The binder covered a mostly helical surface of bacterial chorismate mutase, where small nonpolar patches lay among lysines, acidic residues and other polar side chains, with a phenylalanine-bearing loop alongside.

Target sequence: MSDDWWHERLSHYREVIRSMDHEILELIEKRMKACAEIGEIKIHLNKPVFDPEQEKMVLKDKAKTGAALGLDEGFVKDLMILIMNYSKRLQSQRVTIAEKENRYFAEKTGELVTR

Starting minibinder, 89 residues: MTREEAREMLDEIEEIVKKSKSSYQVLFGPIMSAFENGDDNLLLWNIELFLVLLEDELEENEDLSEEARENHKEMIVLAREFIKKMKAQ

Computed backbone of the complex, before any changes:
Amino acid sequence: MSDDWWHERLSHYREVIRSMDHEILELIEKRMKACAEIGEIKIHLNKPVFDPEQEKMVLKDKAKTGAALGLDEGFVKDLMILIMNYSKRLQSQRVTIAEKENRYFAEKTGELVTR
Amino acid sequence: MTREEAREMLDEIEEIVKKSKSSYQVLFGPIMSAFENGDDNLLLWNIELFLVLLEDELEENEDLSEEARENHKEMIVLAREFIKKMKAQ
């Protein structure tokens, strides 16, 4: 096989990876929007936006899903922590605004809060 | 709690994390970023997640060394104290 054939294969797989990276970013953006909608719903219903036990269970579930796909469980857990934190960053800003505007009162420790 | 006191407590926890598993290190970028940006809700949420992950590891991982167990216990105490002080404000 010629050197040109190997360079063409390299170029091809670089393009495949660039395409996959774009799809990954698009899915992260779509996930972000879905999480933002869920956060707004929870604010409207005066429900807690954050649940650490649920997040722990999501991480365990995704580690298992990743393992079934042949991915390293530690890698999947780390990846999901970062993706989920990106969504939480938007949600926390929305919660902070809603709290300052007295539109959201869910789950403040030691406070008189109605649901 | 003053901002300087909060930073010192987070730095103390992070030093223990550096001696521990790399997966806990991935949490401290987000923790410190929330602190630096003054996002108190996100900071609290990130520390609360850190706490439940530590508690789960300590309870369920029978293979932790004695040193790792003590590190987890120390981080749990510090995380609980930090959460308590944040919620008292």
């Amino acid at each position: 096989m010629s050197d040109d054939w190997w360079h063409e294969r390299l170029s091809h797989y670089r393009e495949v990876i660039r395409s996959m990276d774009h799809e990954i970013l698009e899915l992260i953006e779509k996930r972000m929007k879905a999480c933002a909608e869920i956060g707004e719903i929870k604010i409207h219903l005066n429900k807690p936006v954050f649940d650490p036990e649920q997040e722990k269970m999501v991480l365990k579930d995704k580690a298992k899903t990743g393992a079934a796909l042949g991915l390293d469980e530690g890698f999947v857990k780390d990846l999901m922590i970062l993706i989920m934190n990106y969504s939480k960053r938007l949600q926390s800003q929305r919660v902070t605004i809603a709290e300052k505007e007295n539109r959201y009162f869910a789950e403040k420790t030691g406070e008189l809060v109605t649901r | 709690m003053t901002r300087e006191e909060a930073r010192e407590m987070l730095d103390e926890i992070e030093e223990i994390v550096k001696k521990s598993k790399s997966s806990y290190q991935v949490l401290f970028g987000p923790i410190m970023s929330a602190f630096e940006n003054g996002d108190d809700n996100l900071l609290l949420w990130n520390i609360e997640l850190f706490l439940v992950l530590l508690e789960d590891e300590l309870e369920e991982n029978e293979d932790l060394s004695e040193e790792a167990r003590e590190n987890h216990k120390e981080m749990i105490v510090l995380a609980r104290e930090f959460i308590k002080k944040m919620k008292a404000q």

All structures and effects described here came from a prediction model, not from measurement, and real binding may differ.

At the start, the binder's second helix lay against target Asp78, Ile81, Leu82 and Asn85, while its third ran from target Glu99, past the loop, to target Lys56 and Lys60. Each design was made from the template, meaning the best design up to that point, and compared with it. Residues below are the binder's unless marked as the target's.

Leu27→Met + Asp56→Phe was computed to be negative for binding relative to the starting template. Met27 touched target Ile81 just as leucine had. Phe56 still leaned on target Lys56 but could not keep the aspartate's salt bridges to target Lys56 and Lys60, which seemed the likelier cost.

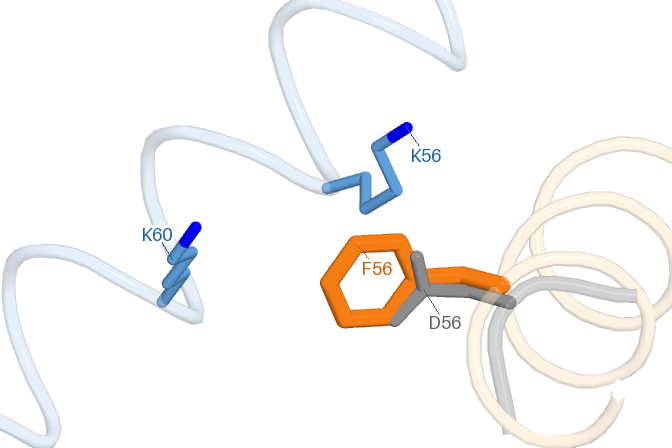
Asp56→Phe beside target Lys56 and Lys60, with the old side chain in gray, the new one in orange and target residues in blue. Each close-up shows one of several predicted models, with close polar atoms joined by dashes; the discussion ignores those that don't recur across predictions.

The Asp39→Asn + Leu53→Asp design was predicted to bind less strongly than the template. Loop residue 39 kept its hydrogen bond to target Ser92. On the third helix, residue 53 traded packing against target Lys56 and Leu59 for a salt bridge to target Lys77, and the charge pair may not have repaid the lost nonpolar contact.

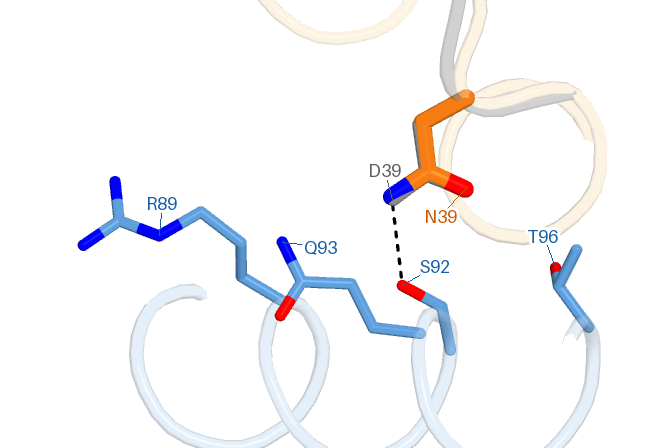
Asp39→Asn with target Arg89, Ser92, Gln93 and Thr96.

According to the structural model, Glu14→Asn + Lys87→Ile increased binding, and this design became the template. Residue 14, on the first helix, had no lasting target contact in either form. Ile87, on the fourth, reached target Gly110 and Glu111, whereas the lysine had no regular partner. Ser22 and Ser23 also gained hydrogen bonds to target Asp78, although Lys21 came near the like charge of target Lys77. Neither substitution could be credited alone.

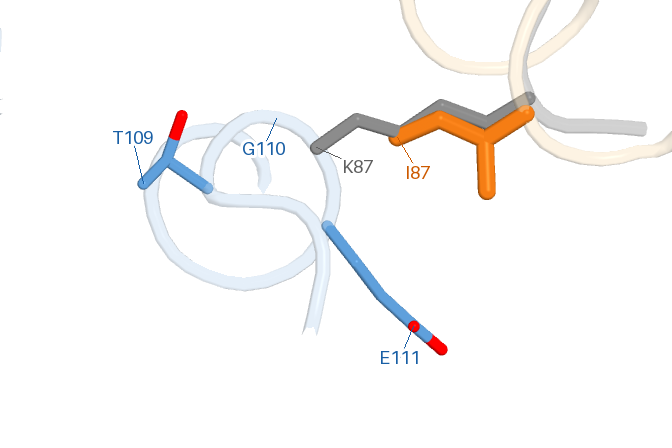
Lys87→Ile with target Thr109, Gly110 and Glu111.

For Pro30→Leu, binding was expected to be stronger than the template's, and the substitution was carried forward. Proline, in the second helix, had touched only target Asn85; leucine extended that contact to target Ile81 and Leu82. Covering this nonpolar patch probably helped, as may restoring the backbone NH that proline lacks. Elsewhere, Leu42 gained a backbone hydrogen bond to target Ser92, while Ser23 and Asn41 lost hydrogen bonds to target Asp78 and Glu99, respectively, and Leu44 left target Lys108.

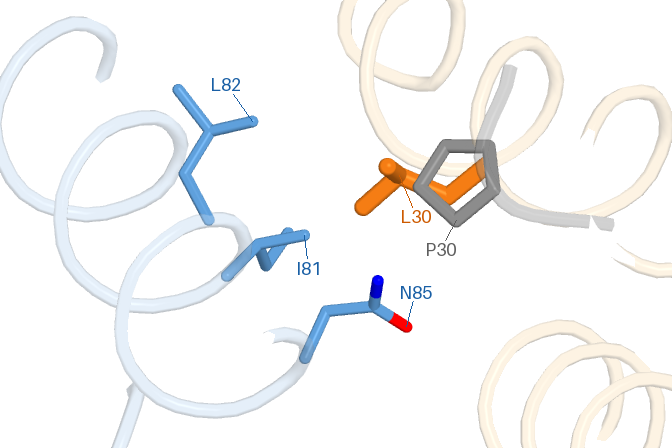
Pro30→Leu with target Ile81, Leu82 and Asn85.

When Ser23→Arg + Leu53→Phe was modeled, it appeared to impair binding severely. Serine had only grazed target Asp78. Arginine formed a salt bridge with it, hydrogen-bonded to the backbone of target Gly74 and lay against target Ile81 and Lys77, close to the latter's positive charge. Phe53 kept target Leu59 but exchanged target Lys56 for Lys77. Val26 and Leu30 both lost some packing, suggesting that the bulkier side chains unsettled the existing fit.

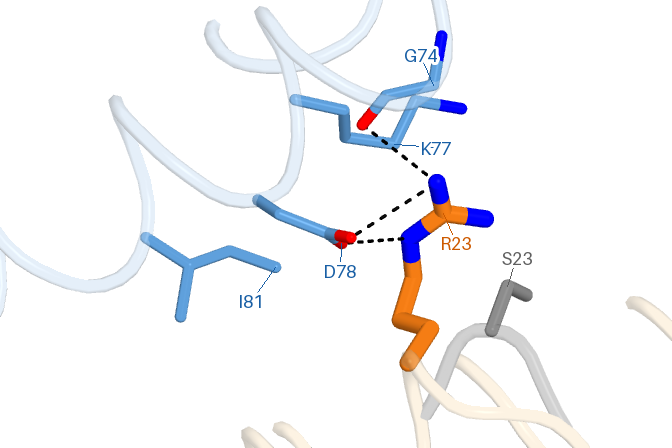
Ser23→Arg with target Gly74, Lys77, Asp78 and Ile81.

Leu49→Arg amounted to a large downgrade in predicted binding. Leucine, midway along the third helix, had rested on target Glu55; arginine made a salt bridge there and touched target Phe50. However, Asn46 lost its hydrogen bond to target Lys88, Leu30 left target Ile81, and Leu53 left target Lys56. The long, charged side chain apparently cost its neighbors more than it gained.

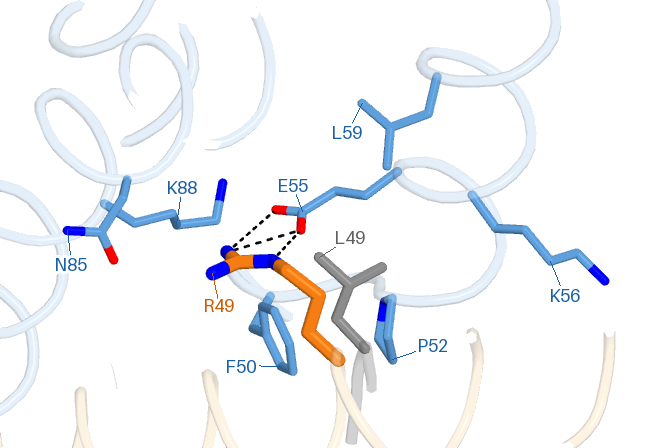
Leu49→Arg among target Phe50, Pro52, Glu55, Lys56 and Lys88.

Against the template, Leu42→Glu + Leu53→Arg was computed to be strongly negative for binding. Leu42 had nestled against target Lys88 and Arg89, and Leu53 against target Lys56 and Leu59. The model could not place the new binder reliably, so there were no new contacts to interpret. Putting charges at both packing positions was a plausible cause.

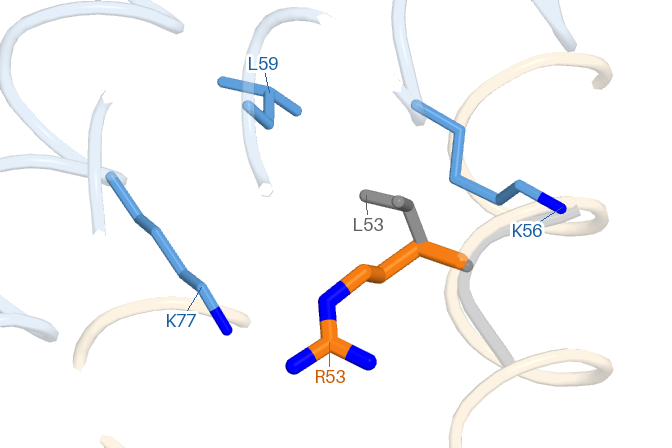
Leu53→Arg, laid onto the template's pose, with target Lys56, Leu59 and Lys77.

Assessed in the model, Asp39→Pro + Leu42→Ile bound far less strongly than the template. Its placement on the target was also uncertain. Proline could not supply the aspartate's side-chain hydrogen bond to target Ser92, and isoleucine, branching nearer the backbone, may have fitted poorly against target Lys88 and Arg89. Both explanations rested on chemistry alone.

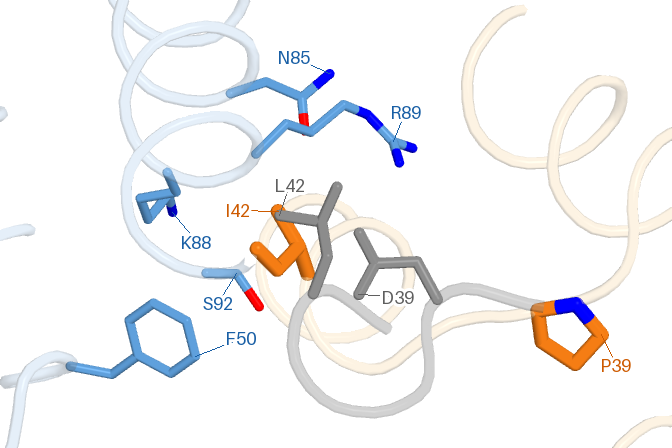
Asp39→Pro + Leu42→Ile with target Phe50, Asn85, Lys88, Arg89 and Ser92.

The structural model indicated that Val26→Lys decreased binding greatly. Valine, on the second helix, had sat against target Asp78 and Leu82. Lysine kept only the aspartate contact, without forming a salt bridge, and the backbone hydrogen bond from Leu42 to target Ser92 disappeared. Despite the nearby acid, this site seemed to suit a compact nonpolar side chain.

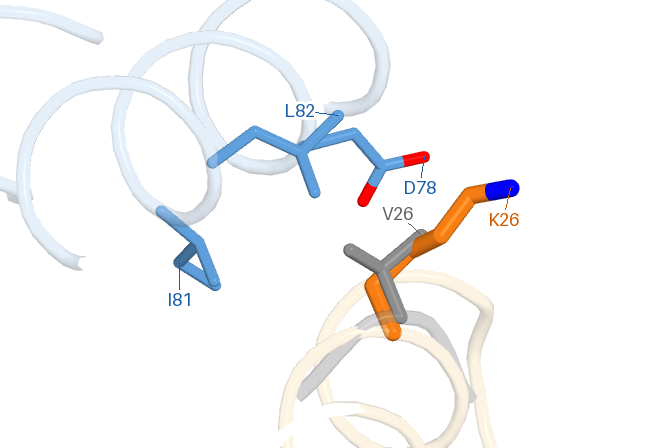
Val26→Lys with target Asp78, Ile81 and Leu82.

For Trp45→Ser + Glu48→Gln, the expectation was stronger binding than the template's, and both substitutions were kept. On the third helix, tryptophan had spread across target Phe50, Lys88, Gln91, Ser92 and Val95. Serine still touched target Phe50 and now hydrogen-bonded to target Lys88. Residue 48 moved from target Phe50 to Pro52, and Asn41 regained its hydrogen bond to target Glu99. Less bulk may have let the helix settle, or losing a negative charge may have helped near the target's glutamates; the two effects were not separated.

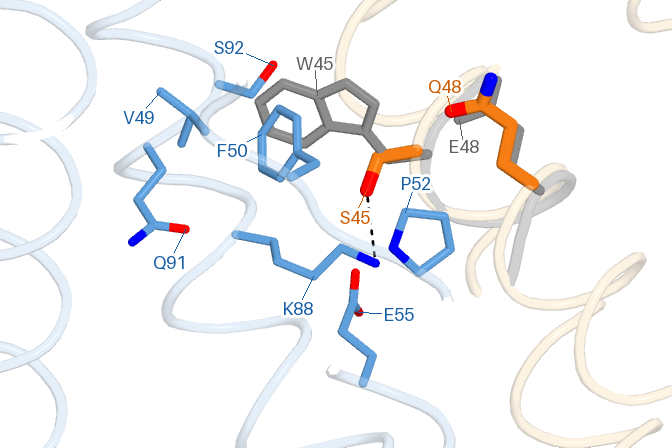
Trp45→Ser + Glu48→Gln with target Phe50, Pro52, Glu55, Lys88, Gln91 and Ser92.

Leu27→Trp + Leu42→Gln was modeled next and appeared to impair binding badly. Trp27 retained the contact with target Ile81 and added a hydrogen bond to target Asp78, while Ser22 and the Ser23 backbone lost theirs and the Ser23 side chain gained one. Gln42 hydrogen-bonded to target Asn85 and stayed against target Arg89, but left target Lys88. The new polar contacts seemed a poor exchange for those displaced.

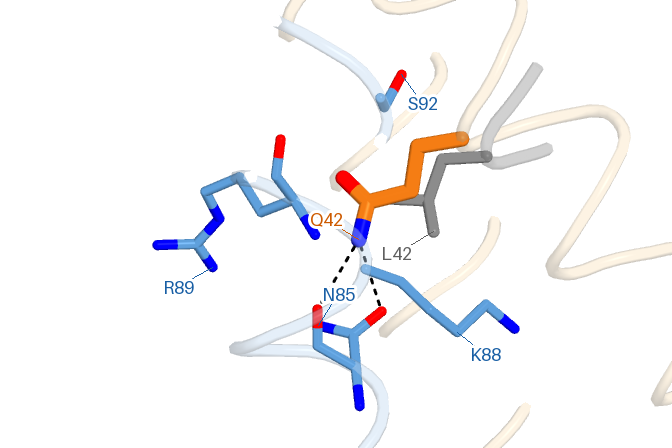
Leu42→Gln with target Asn85, Lys88, Arg89 and Ser92.

Val26→Thr + Val52→Glu read as a downgrade to predicted binding. Threonine stayed against target Ile81 and Leu82 and replaced packing on target Asp78 with a hydrogen bond. Glu52 kept valine's contacts with target Pro52, Glu53 and Lys56 and formed a salt bridge to that lysine, but Asp56 lost its own bridge to it. Glu52 also sat near the negative charge of target Glu53, so it may have added repulsion while merely relocating an attraction.

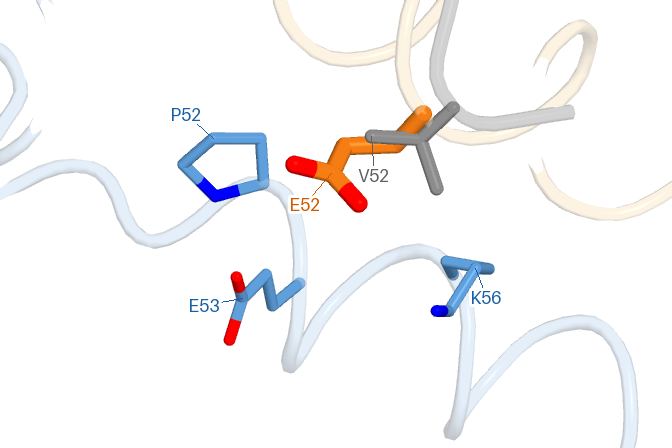
Val52→Glu with target Pro52, Glu53 and Lys56.

The computed effect of Asn41→Ser + Leu49→Val on binding was strongly negative. Asparagine, near the start of the third helix, had hydrogen-bonded to target Thr96 and Glu99; the shorter serine only brushed target Phe50, Ser92 and Val95. Val49 preserved leucine's contacts with target Pro52 and Glu55, which pointed to position 41 without clearing the valine.

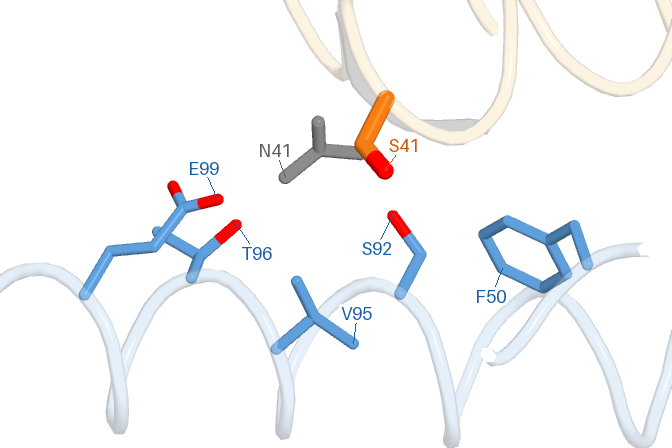
Asn41→Ser with target Phe50, Ser92, Val95, Thr96 and Glu99.

The Ser45→Met + Leu49→Val design was predicted to bind the target less strongly than the template did. Methionine lay against target Phe50, Lys88 and Ser92 but gave up serine's hydrogen bond to the lysine, and Val49 added a contact with target Phe50. Asn41 and Leu42 lost hydrogen bonds to target Glu99 and Ser92, respectively, and Val52 left target Pro52, consistent with a less favorable seating of the helix.

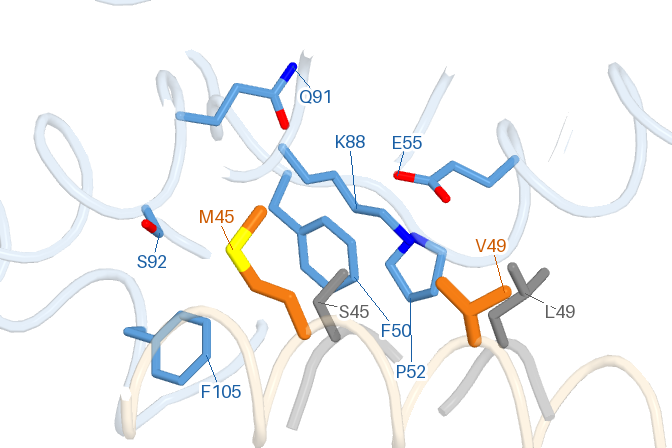
Ser45→Met + Leu49→Val with target Phe50, Pro52, Glu55, Lys88 and Ser92.

According to the model, Leu42→Met + Asp56→Glu decreased binding. Methionine still covered target Lys88 and Arg89, but touched target Ser92 without the backbone hydrogen bond. Glu56 kept the salt bridge to target Lys60 and lost the one to target Lys56. Hydrogen bonds from Asp39 to target Ser92 and from Asn41 to target Glu99 also went. Both substitutions preserved chemical class, so length and shape probably mattered.

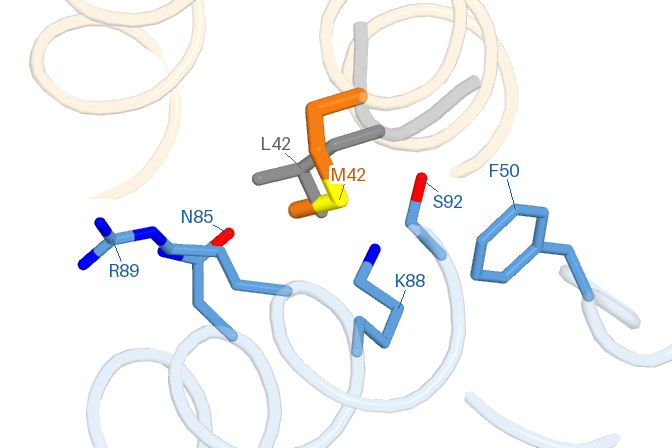
Leu42→Met with target Phe50, Asn85, Lys88, Arg89 and Ser92.

With Ile31→Thr + Ser45→Trp, binding was expected to be weaker than the template's. Residue 31, on the second helix, had no persistent target contact before or after. Tryptophan recovered its broad footprint at the price of the hydrogen bond to target Lys88, and Ser22 and Ser23 lost theirs to target Asp78. This fitted a preference for serine at 45, though threonine could also have disturbed the binder's own fold.

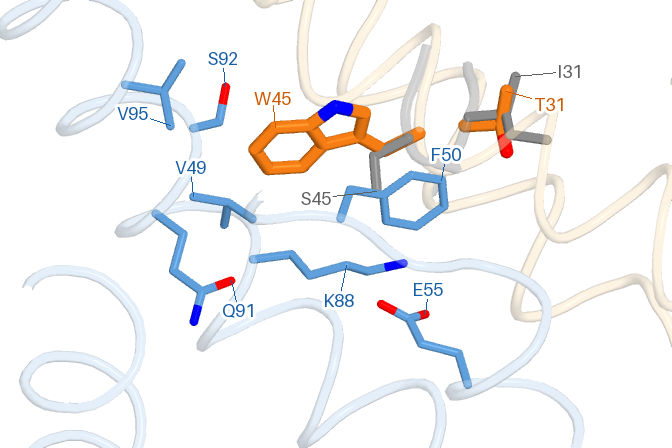
Ile31→Thr + Ser45→Trp with target Phe50, Lys88, Gln91, Ser92 and Val95.

As modeled, Leu42→Glu + Leu53→Ile appeared to impair binding sharply. Glu42 formed a salt bridge to target Arg89 and a hydrogen bond to target Asn85, but lacked leucine's packing against target Lys88 and its backbone bond to target Ser92. Ile53 touched target Lys56 but no longer target Leu59. Complementary charge again seemed unable to make up for lost packing.

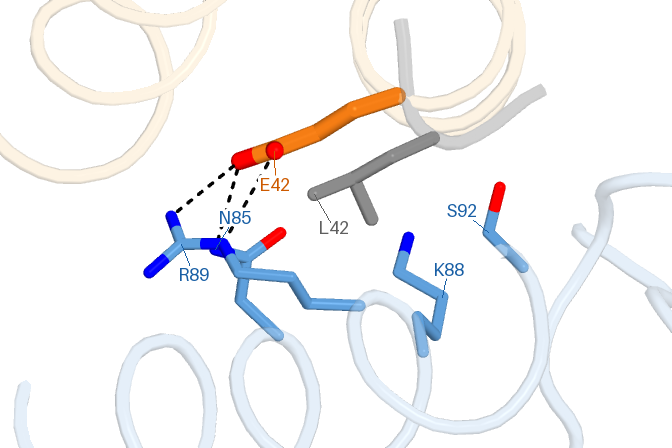
Leu42→Glu with target Asn85, Lys88, Arg89 and Ser92.

Glu60→Asn + Met75→Tyr came out as a downgrade to computed binding. Residue 60, on the third helix, only skimmed target Lys60 in either form, and residue 75, on the fourth, made no sustained target contact. Ser22 and Ser23 lost their hydrogen bonds to target Asp78, but the substituted residues' own contacts did not explain the result.

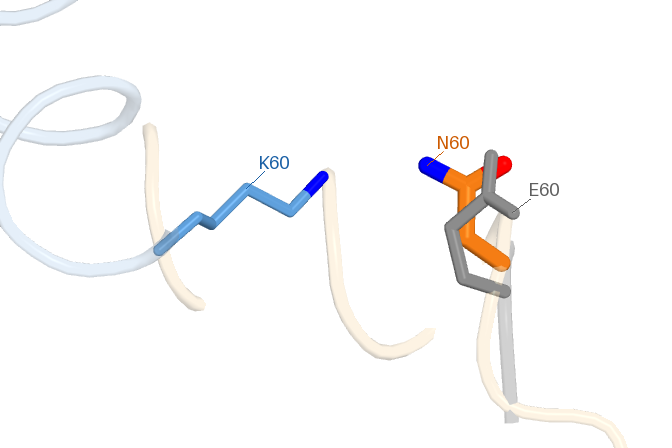
Glu60→Asn beside target Lys60.

The best design overall was the template carrying Glu14→Asn + Pro30→Leu + Trp45→Ser + Glu48→Gln + Lys87→Ile. It was predicted to bind far better than the starting minibinder, and its interface was modeled with confidence. Neither Asn14 nor Ile87 was among its regular target contacts, so their contribution remained unclear.

Final sequence: MTREEAREMLDEINEIVKKSKSSYQVLFGLIMSAFENGDDNLLLSNIQLFLVLLEDELEENEDLSEEARENHKEMIVLAREFIKKMIAQ

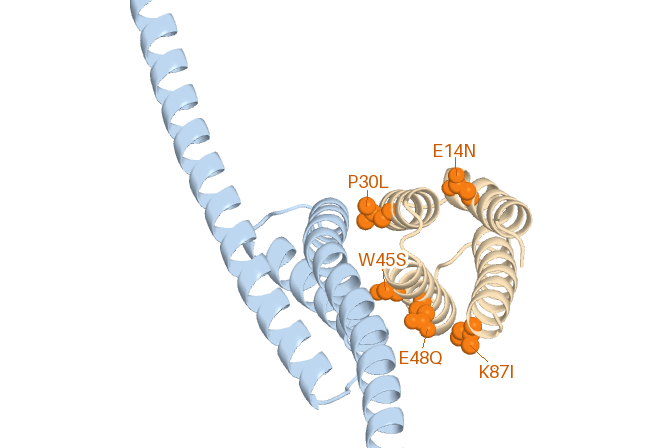
The whole final complex, with the target in pale blue, the binder in pale orange and side chains that differ from the start as orange spheres.

Taken together, the predictions favored an interface carried by the second and third helices and built on aliphatic side chains of modest size. Val26, Leu27 and Leu30 covered the patch around target Ile81 and Leu82. Leu42 lay along target Lys88 and Arg89, whose hydrocarbon stems offer a packing surface despite their charged tips, and Leu49, Val52 and Leu53 covered the stretch from target Pro52 to Leu59. The evidence was cleanest at positions 26, 30 and 49, each of which was changed alone; the rest came from paired substitutions or contacts.

Around that packing, the predictions favored polar side chains of suitable reach: Ser22 and the Ser23 backbone at target Asp78, Asp39 at target Ser92, Asn41 at target Thr96 and Glu99, and Asn46 at target Asn85 and Lys88. They preferred a small hydrogen-bonding Ser45 together with a neutral Gln48, and a short acid, Asp56, between target Lys56 and Lys60. They disfavored designs that put bulk back at 45, shortened 41, or replaced leucine at 42 or 53, even with close relatives. Above all, they argued against placing charged or polar residues at the packing positions, even where doing so created a new salt bridge or hydrogen bond.